Designing a minibinder against a Cellvibrionaceae acyl-CoA thioesterase

The site on this acyl-CoA thioesterase from Cellvibrionaceae posed a mixed chemical problem. An exposed β-strand offered backbone hydrogen bonds, but its side chains mingled charged and nonpolar groups, and aromatic rings lay close by. A binder had to complement them all without leaving polar groups buried and unpaired. Every structure here was computed, and effects on binding were inferred from those models rather than measured.

Target sequence: MLQPVAGQKIISETRMQIPFFDVDSLNIVWHGNYCKYFEVARCELLDKIGYDYTTMRDTGFAFPIVEMKIKYILPLRFQQNVLVRVELLEWEHRLKCDYKILDAETLAVHTTATSIQAAVALGDQHLQLVCPSVFTDKVAQYQMKLAEGALQ

Starting design, a 78-residue minibinder: GRFKVDLLSYPNQSDDPDEFILRTRKNKKGNVVFRLTVKVGGRVFKAVLVVPKEEKDEALEEFLEVVEDYVEEELKKQ

The predicted pose of the binder on its target:
Amino acid sequence: MLQPVAGQKIISETRMQIPFFDVDSLNIVWHGNYCKYFEVARCELLDKIGYDYTTMRDTGFAFPIVEMKIKYILPLRFQQNVLVRVELLEWEHRLKCDYKILDAETLAVHTTATSIQAAVALGDQHLQLVCPSVFTDKVAQYQMKLAEGALQ
Amino acid sequence: GRFKVDLLSYPNQSDDPDEFILRTRKNKKGNVVFRLTVKVGGRVFKAVLVVPKEEKDEALEEFLEVVEDYVEEELKKQ
């Protein structure tokens, strides 16, 4: 029986450069534009897990955001290269992610965030009390993949 | 736009960092309620939008755009 390996996180980093269209007249990113950076990073993680938004729809679910909380530590500026780090924290009842935006060169933390998404059945719009098994099975399979890689 | 967003702002009396908090829920009638608090530029901005559940995805996008425009206008007055 394999022992759990400490530090095996379900995590991904996405490298981005801040585009001109996202900055305001002070040359910093408008606070409302951060959600799309997190969405891109979350989509990349979900794709690695094998449960992207297309698969969600095909299996009969949507995962609307029920909460997004962002804390701004340092501003983001035009042409800044960043790493958007996303970690999947919960998947049994809700889809919960933690995020950091780091300067890609210094690794200074500019932003932290959390998101919570709840599953909704597309047919009747009913909120699901737990995440669908089609999702949680994909997460479990991905965890096994990570554990196998750690064992070599 | 076609969605009526309730907006207000006031001076932020706190030294807390800037933040953005979006929450979504359904009310008793089955409508979707979006609530947003943004703390930026020394001000607190609050916004609420209530829409039928069938329109929630389009409404959220417009909601965020309307709030962005309002915040930019208010901050330019400083």
């Amino acid at each position: 029986m394999l022992q759990p390996v400490a530090g095996q996180k379900i995590i991904s980093e996405t490298r981005m450069q801040i585009p001109f269209f996202d900055v305001d007249s002070l040359n910093i990113v408008w606070h409302g534009n951060y959600c799309k950076y997190f969405e891109v990073a979350r989509c990349e993680l979900l794709d690695k897990i094998g449960y992207d938004y297309t698969t969600m729809r095909d299996t009969g679910f949507a995962f609307p955001i029920v909460e997004m909380k962002i804390k701004y530590i340092l501003p983001l500026r035009f042409q800044q290269n960043v790493l958007v780090r996303v970690e999947l924290l919960e998947w049994e009842h809700r889809l919960k992610c933690d995020y950091k935006i780091l300067d890609a060169e210094t690794l200074a933390v500019h932003t932290t965030a959390t998101s919570i998404q709840a599953a909704v059945a597309l047919g009747d719009q009913h909120l699901q009390l737990v995440c669908p098994s089609v999702f949680t099975d994909k997460v479990a399979q991905y965890q096994m993949k990570l554990a196998e890689g750690a064992l070599q | 736009g076609r969605f009526k967003v309730d907006l207000l702002s006031y001076p932020n009396q706190s030294d807390d960092p800037d933040e953005f908090i979006l929450r979504t829920r359904k009310n008793k009638k089955g409508n979707v309620v979006f609530r947003l608090t943004v703390k930026v530029g020394g001000r607190v901005f609050k916004a609420v939008l209530v829409v039928p559940k069938e329109e929630k995805d389009e409404a959220l996008e417009e909601f965020l755009e309307v709030v962005e425009d309002y915040v930019e206008e208010e901050l330019k007055k400083q």

In the starting model, the binder's second strand paired with the target's strand from Val66 to Tyr72, and the binder's helix lay against target Trp30. Each variant was made from the running best and compared with it. All mutations were in the binder.

Variant 1. Arginine in place of Lys56 was predicted to strengthen binding greatly. The lysine, on the binder's helix, had only grazed target Pro64, whereas arginine packed against it. The broad, flat guanidinium group probably covered the proline ring better than a slender lysine could. This became the running best.

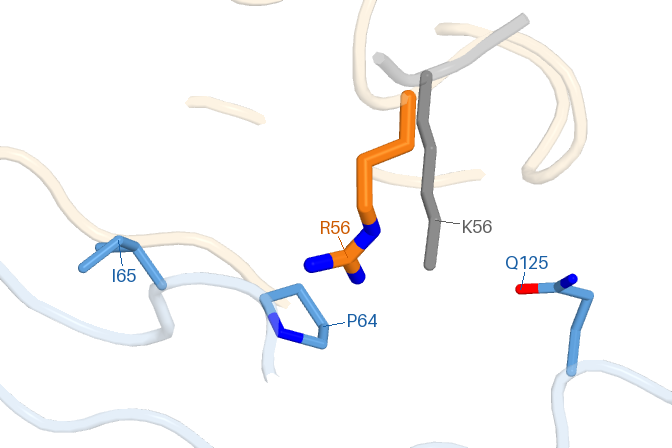
Arginine in place of Lys56 near target Pro64, Ile65 and Gln125, with the old side chain gray, the new one orange and target residues blue. Each close-up shows one of several predicted models, with close polar atoms joined by dashes; only those that persist from model to model count as bonds in the text.

Variant 2. With methionine in place of Pro17 and isoleucine in place of Phe20, the design was predicted to bind far worse. In the binder's loop, Met17 gained a contact with target Ile73. On the pairing strand, Ile20 still touched target His31 and Tyr72 but missed Gly32, Cys35, Met68 and Ile70, and binder Val40 left His31. An underfilled pocket seemed the likely cause, though the mutations were not separated. Both were dropped.

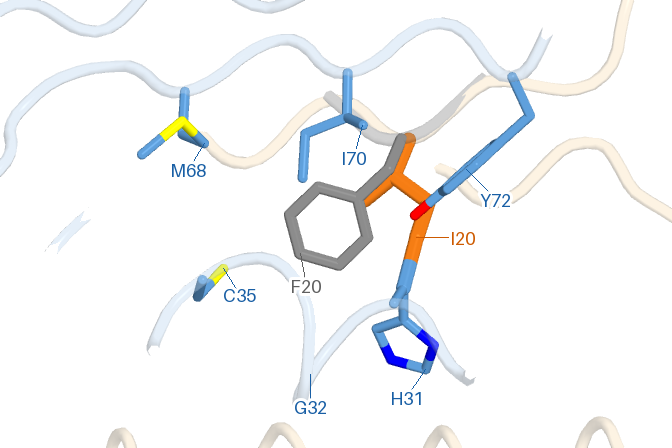
Isoleucine in place of Phe20, with target His31, Gly32, Cys35, Met68, Ile70 and Tyr72.

Variant 3. Phenylalanine in place of Leu8 left predicted binding about the same. Neither side chain, on the binder's first strand, made steady contact with the target, so the ring apparently had nothing to add. Leucine stayed.

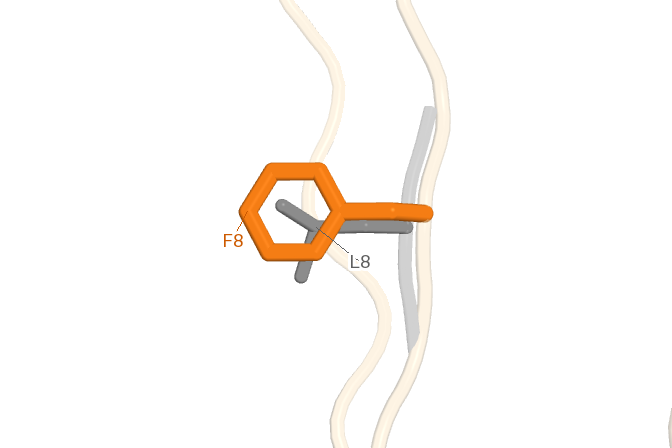
Phenylalanine in place of Leu8, with no target residue near enough to draw.

Variant 4. Leucine in place of Glu68, together with phenylalanine in place of Leu75, made little difference to predicted binding. Both sat on the binder's helix. Leu68 gave up the glutamate's hydrogen bond and packing with target Trp30 and rested on Gly32, while Phe75 lost the contact with target Leu26 and only brushed Trp30. Small contacts appeared elsewhere, including binder Glu72 on Trp30, so gains and losses may have cancelled. Neither mutation was kept.

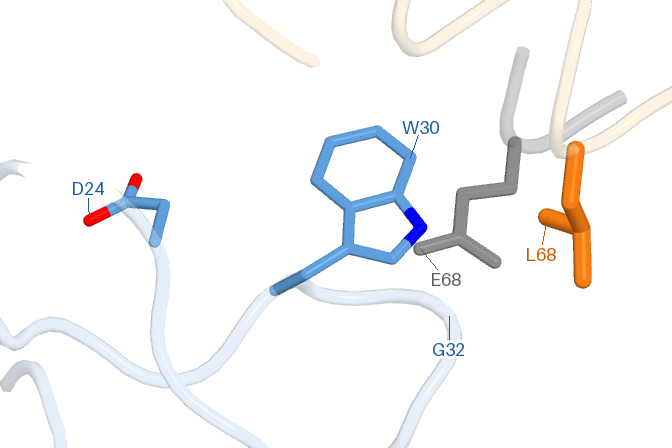
Leucine in place of Glu68, with target Asp24, Trp30 and Gly32.

Variant 5. Alanine in place of Asp18 was predicted to weaken binding. This loop residue kept both its backbone hydrogen bond and its packing with target Tyr72, although binder Phe20 slipped off target Gly32. The contacts explained little. The aspartate had hydrogen-bonded to target His31 in the starting model, so alanine may have removed a useful polar option. Aspartate was retained.

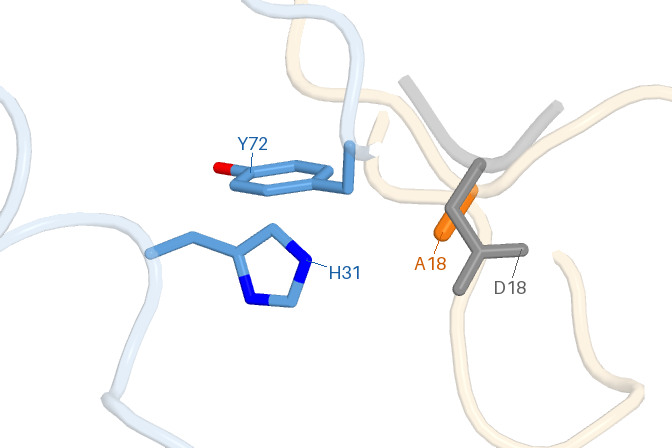
Alanine in place of Asp18, with target His31 and Tyr72.

Variant 6. Glutamate in place of Lys76 produced no clear change in predicted binding. Near the end of the binder's helix, the lysine had scarcely reached target Ser25, and the glutamate made no steady contact. Charge seemed to matter little so far out, and the running best stood.

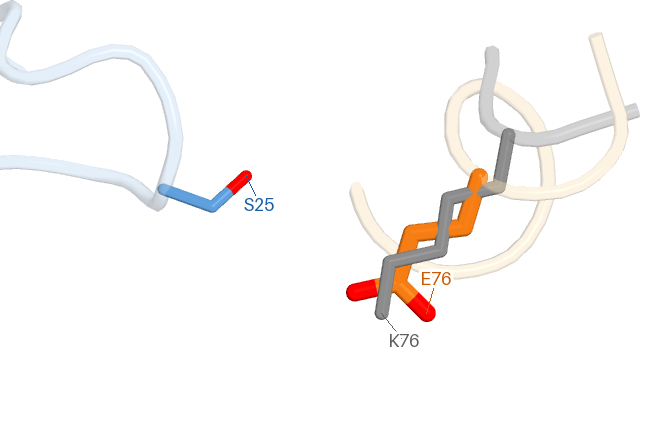
Glutamate in place of Lys76, near target Ser25.

Variant 7. Glutamine in place of Phe20 was predicted to weaken binding severely. The variant could not be placed on the target with confidence, so its contacts were unknown. The phenyl ring had nestled among target His31, Gly32, Cys35, Met68, Ile70 and Tyr72, a largely nonpolar hollow that would probably repay an amide poorly for shedding its water. The mutation was discarded.

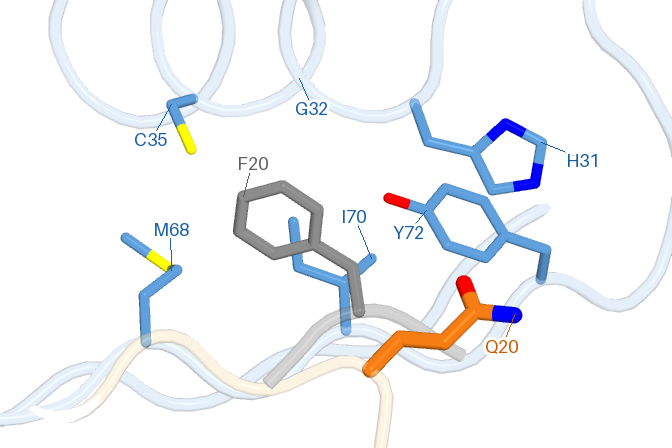
Glutamine in place of Phe20, laid onto the earlier design's pose, with target His31, Gly32, Cys35, Met68, Ile70 and Tyr72.

Variant 8. The design with phenylalanine in place of Thr24 was predicted to bind much worse. This strand position kept its backbone pairing with target Val66 and traded a hydrogen bond to the Ile65 backbone for packing on that residue. Binder Arg56 picked up a hydrogen bond there, but binder Phe20 lost target Cys35 and Met68, and binder Lys53 lost target Gln125. The bulky ring may have shifted the whole binder, and it was not kept.

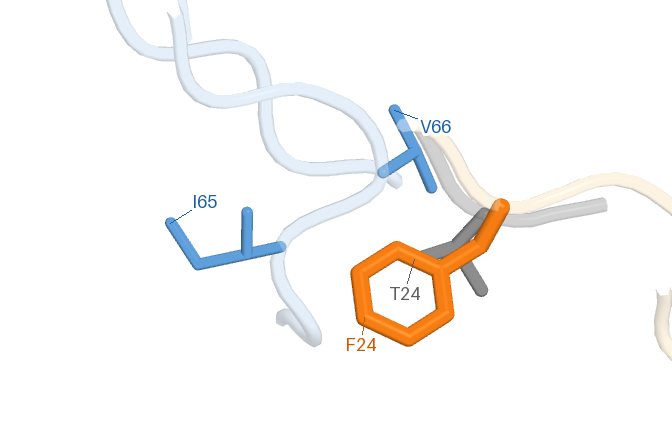
Phenylalanine in place of Thr24, with target Ile65 and Val66.

Variant 9. Glutamate in place of Arg56 was predicted to weaken binding. Packing on target Pro64 dwindled to a glancing touch, and binder Phe20 lost target Met68. Like the original lysine, glutamate seemed unable to cover the proline, which suggested that shape mattered and not charge alone. Arginine remained.

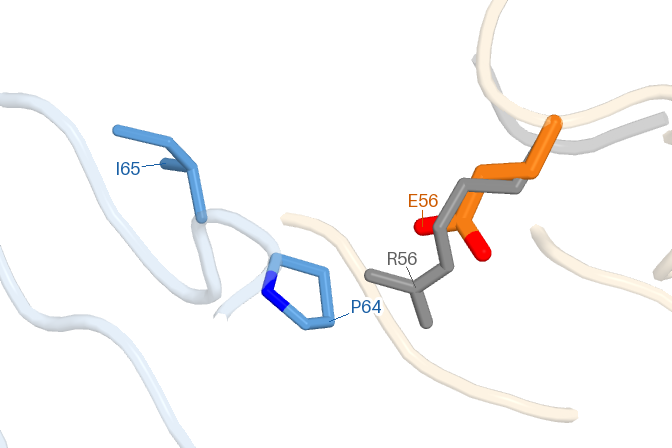
Glutamate in place of Arg56, with target Pro64 and Ile65.

Variant 10. With glutamine in place of Ile21, predicted binding weakened sharply. No reliable pose emerged. The isoleucine had packed against target Lys69, and its branched side chain may also have helped hold the pairing strand extended, but that one contact hardly accounted for so large a loss. The running best was unchanged.

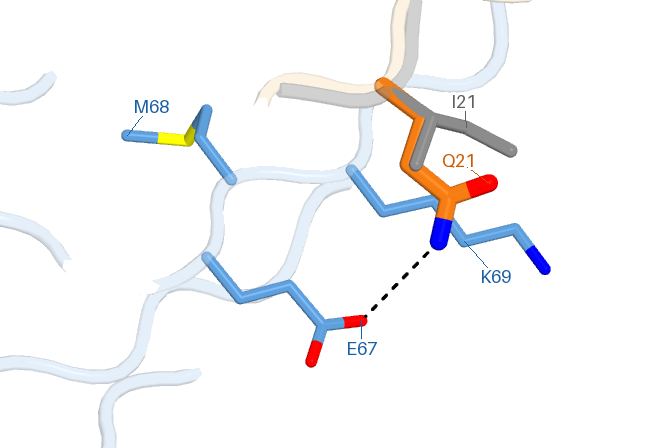
Glutamine in place of Ile21, with target Glu67, Met68 and Lys69.

Variant 11. Valine in place of Thr24 and lysine in place of Glu72 were together predicted to strengthen binding. Val24 kept the pairing and packing with target Val66 but lacked the hydroxyl that had bonded to the Ile65 backbone. On the helix, Lys72 lost the glutamate's hydrogen bond to target Ser25 and lightly touched Trp30. Meanwhile, binder Arg25 gained a salt bridge to target Glu67 and a hydrogen bond to the Val66 backbone, which may have supplied the benefit. Neither mutation could be credited alone, and both entered the running best.

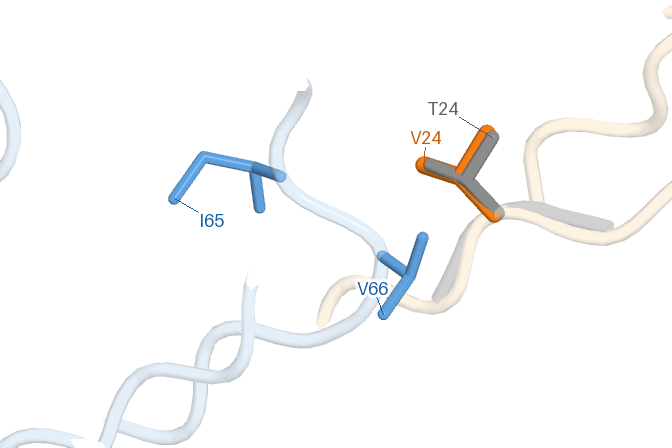
Valine in place of Thr24, with target Ile65 and Val66.

Variant 12. A variant with aspartate in place of Glu19 and histidine in place of Arg25 was predicted to bind worse. Either acid at binder position 19 merely skimmed target Ile70, Lys71 and Tyr72. Farther along the strand, the shorter, mostly neutral histidine lost both of the arginine's links, to target Glu67 and the Val66 backbone. That was the likelier cause, although it was not tested alone. Neither mutation was carried forward.

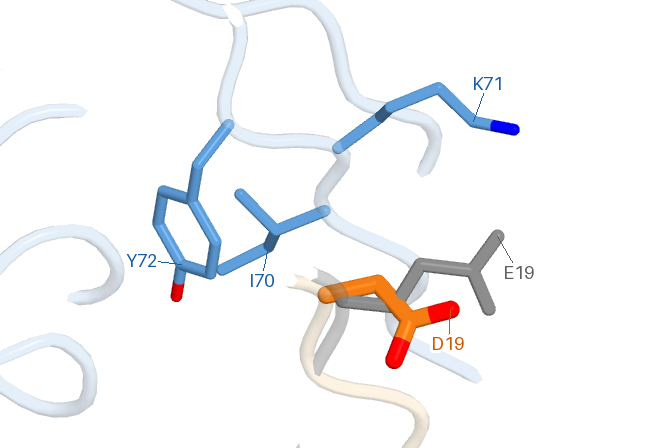
Aspartate in place of Glu19, with target Ile70, Lys71 and Tyr72.

Variant 13. Methionine in place of Glu68 was predicted to strengthen binding. It gave up the hydrogen bond to target Trp30 but packed across Trp30, His31 and Gly32. Binder Lys72 and Leu75 also settled on Trp30, and binder Asp18 on His31, while binder Phe20 left Gly32. A flexible, unbranched nonpolar chain seemed to follow this loop well, where the leucine in variant 4 had packed only on Gly32. This became the running best.

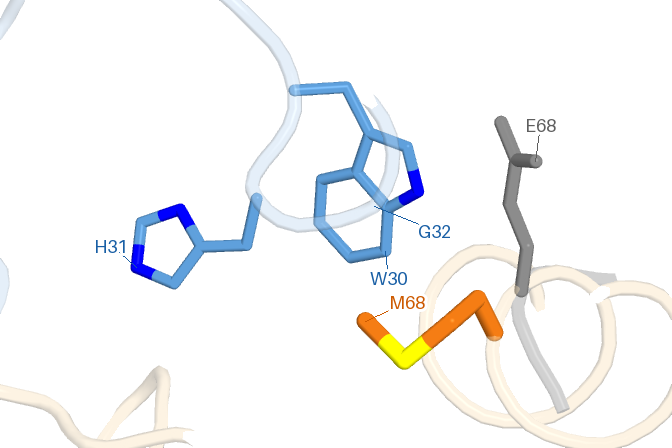
Methionine in place of Glu68, with target Trp30, His31 and Gly32.

Variant 14. Valine in place of Pro17 was predicted to bind about equally well. The loop residue exchanged a faint touch on target Tyr72 for packing on Lys71, apparently too peripheral a contact to matter. Proline stayed.

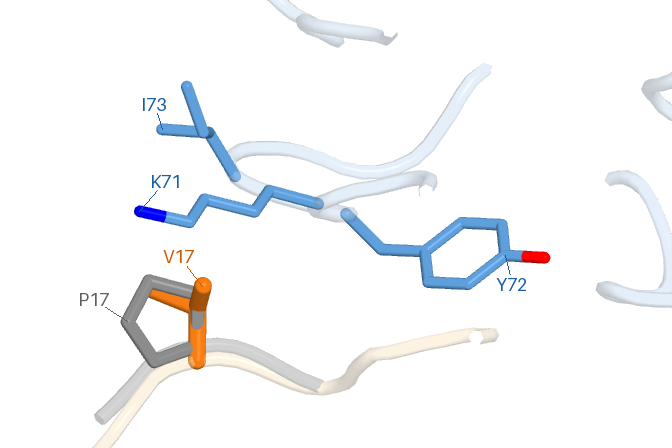
Valine in place of Pro17, with target Lys71, Tyr72 and Ile73.

Variant 15. Valine in place of Lys72 was predicted to weaken binding greatly. It still packed on target Trp30, but binder Leu75, a turn along the helix, no longer did. The contacts only partly explained the drop. Valine is short, β-branched and less suited to helices than lysine or glutamate, so it may have disturbed this end of the helix. Lysine was kept.

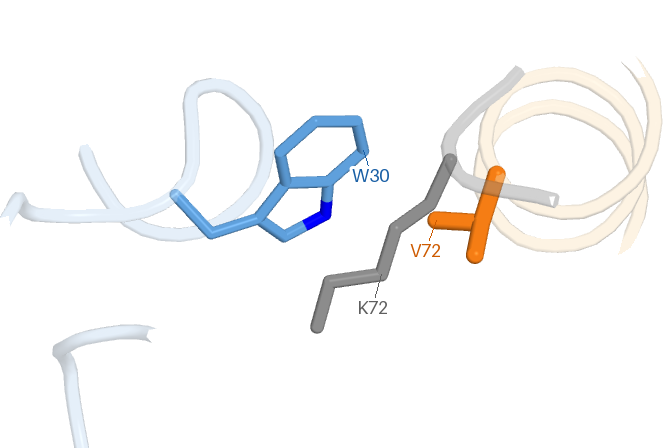
Valine in place of Lys72, with target Trp30.

Variant 16. Given glutamate in place of Phe20, the design was predicted to bind far worse. The glutamate held on to target Ile70 and Tyr72 and even hydrogen-bonded to the latter, but it lost Cys35 and Met68. Target His31 also lost its hydrogen bond to binder Asp18 and its packing with binder Met68. As the earlier replacements had suggested, this hollow seemed to need a large nonpolar ring, and a charge there was probably costly. Phenylalanine remained.

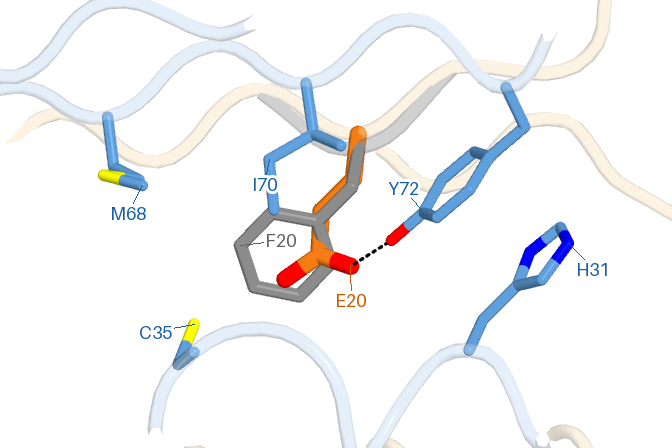
Glutamate in place of Phe20, with target His31, Cys35, Met68, Ile70 and Tyr72.

Variant 17. Alanine in place of Val71 had no appreciable effect on predicted binding. The smaller helix residue still packed on target Trp30, and binder Val40 gained a contact with that ring, perhaps making up the difference. The mutation was not adopted.

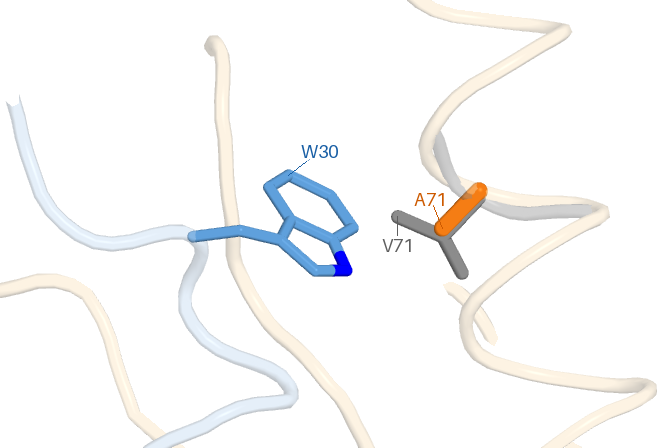
Alanine in place of Val71, with target Trp30.

The best design overall was variant 13, carrying Val24, Arg56, Met68 and Lys72. It was predicted to bind far better than the starting design, and its interface was modelled with confidence.

Final sequence: GRFKVDLLSYPNQSDDPDEFILRVRKNKKGNVVFRLTVKVGGRVFKAVLVVPKEERDEALEEFLEVVMDYVKEELKKQ

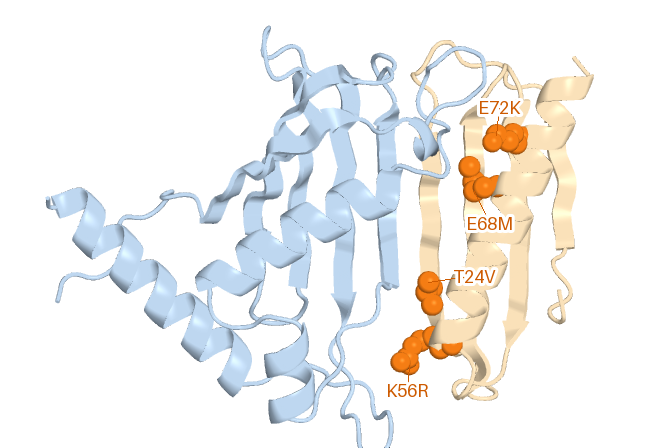
The final complex, with the target pale blue, the binder pale orange and side chains that differ from the start as orange spheres.

Against this target, the predictions favored a binder strand paired with the backbone of target Val66, Met68, Ile70 and Tyr72. On the binder, they favored phenylalanine at 20 to fill the hollow by target Cys35, isoleucine at 21 against target Lys69, and aspartate at 18 beside target His31. A compact branched residue suited binder position 24, with arginine at 25 reaching target Glu67. Along the binder's helix, they favored arginine at 56 over target Pro64, methionine at 68 across the target's Trp30 loop, and a long, helix-friendly residue at 72 packing on Trp30 alongside binder Leu75.

The models argued against smaller or polar residues at binder position 20, alanine at 18, glutamine at 21, a bulky ring at 24, glutamate at 56 and valine at 72. The single mutations at binder positions 8, 71 and 76, and valine at 17, were tolerated but brought no predicted gain.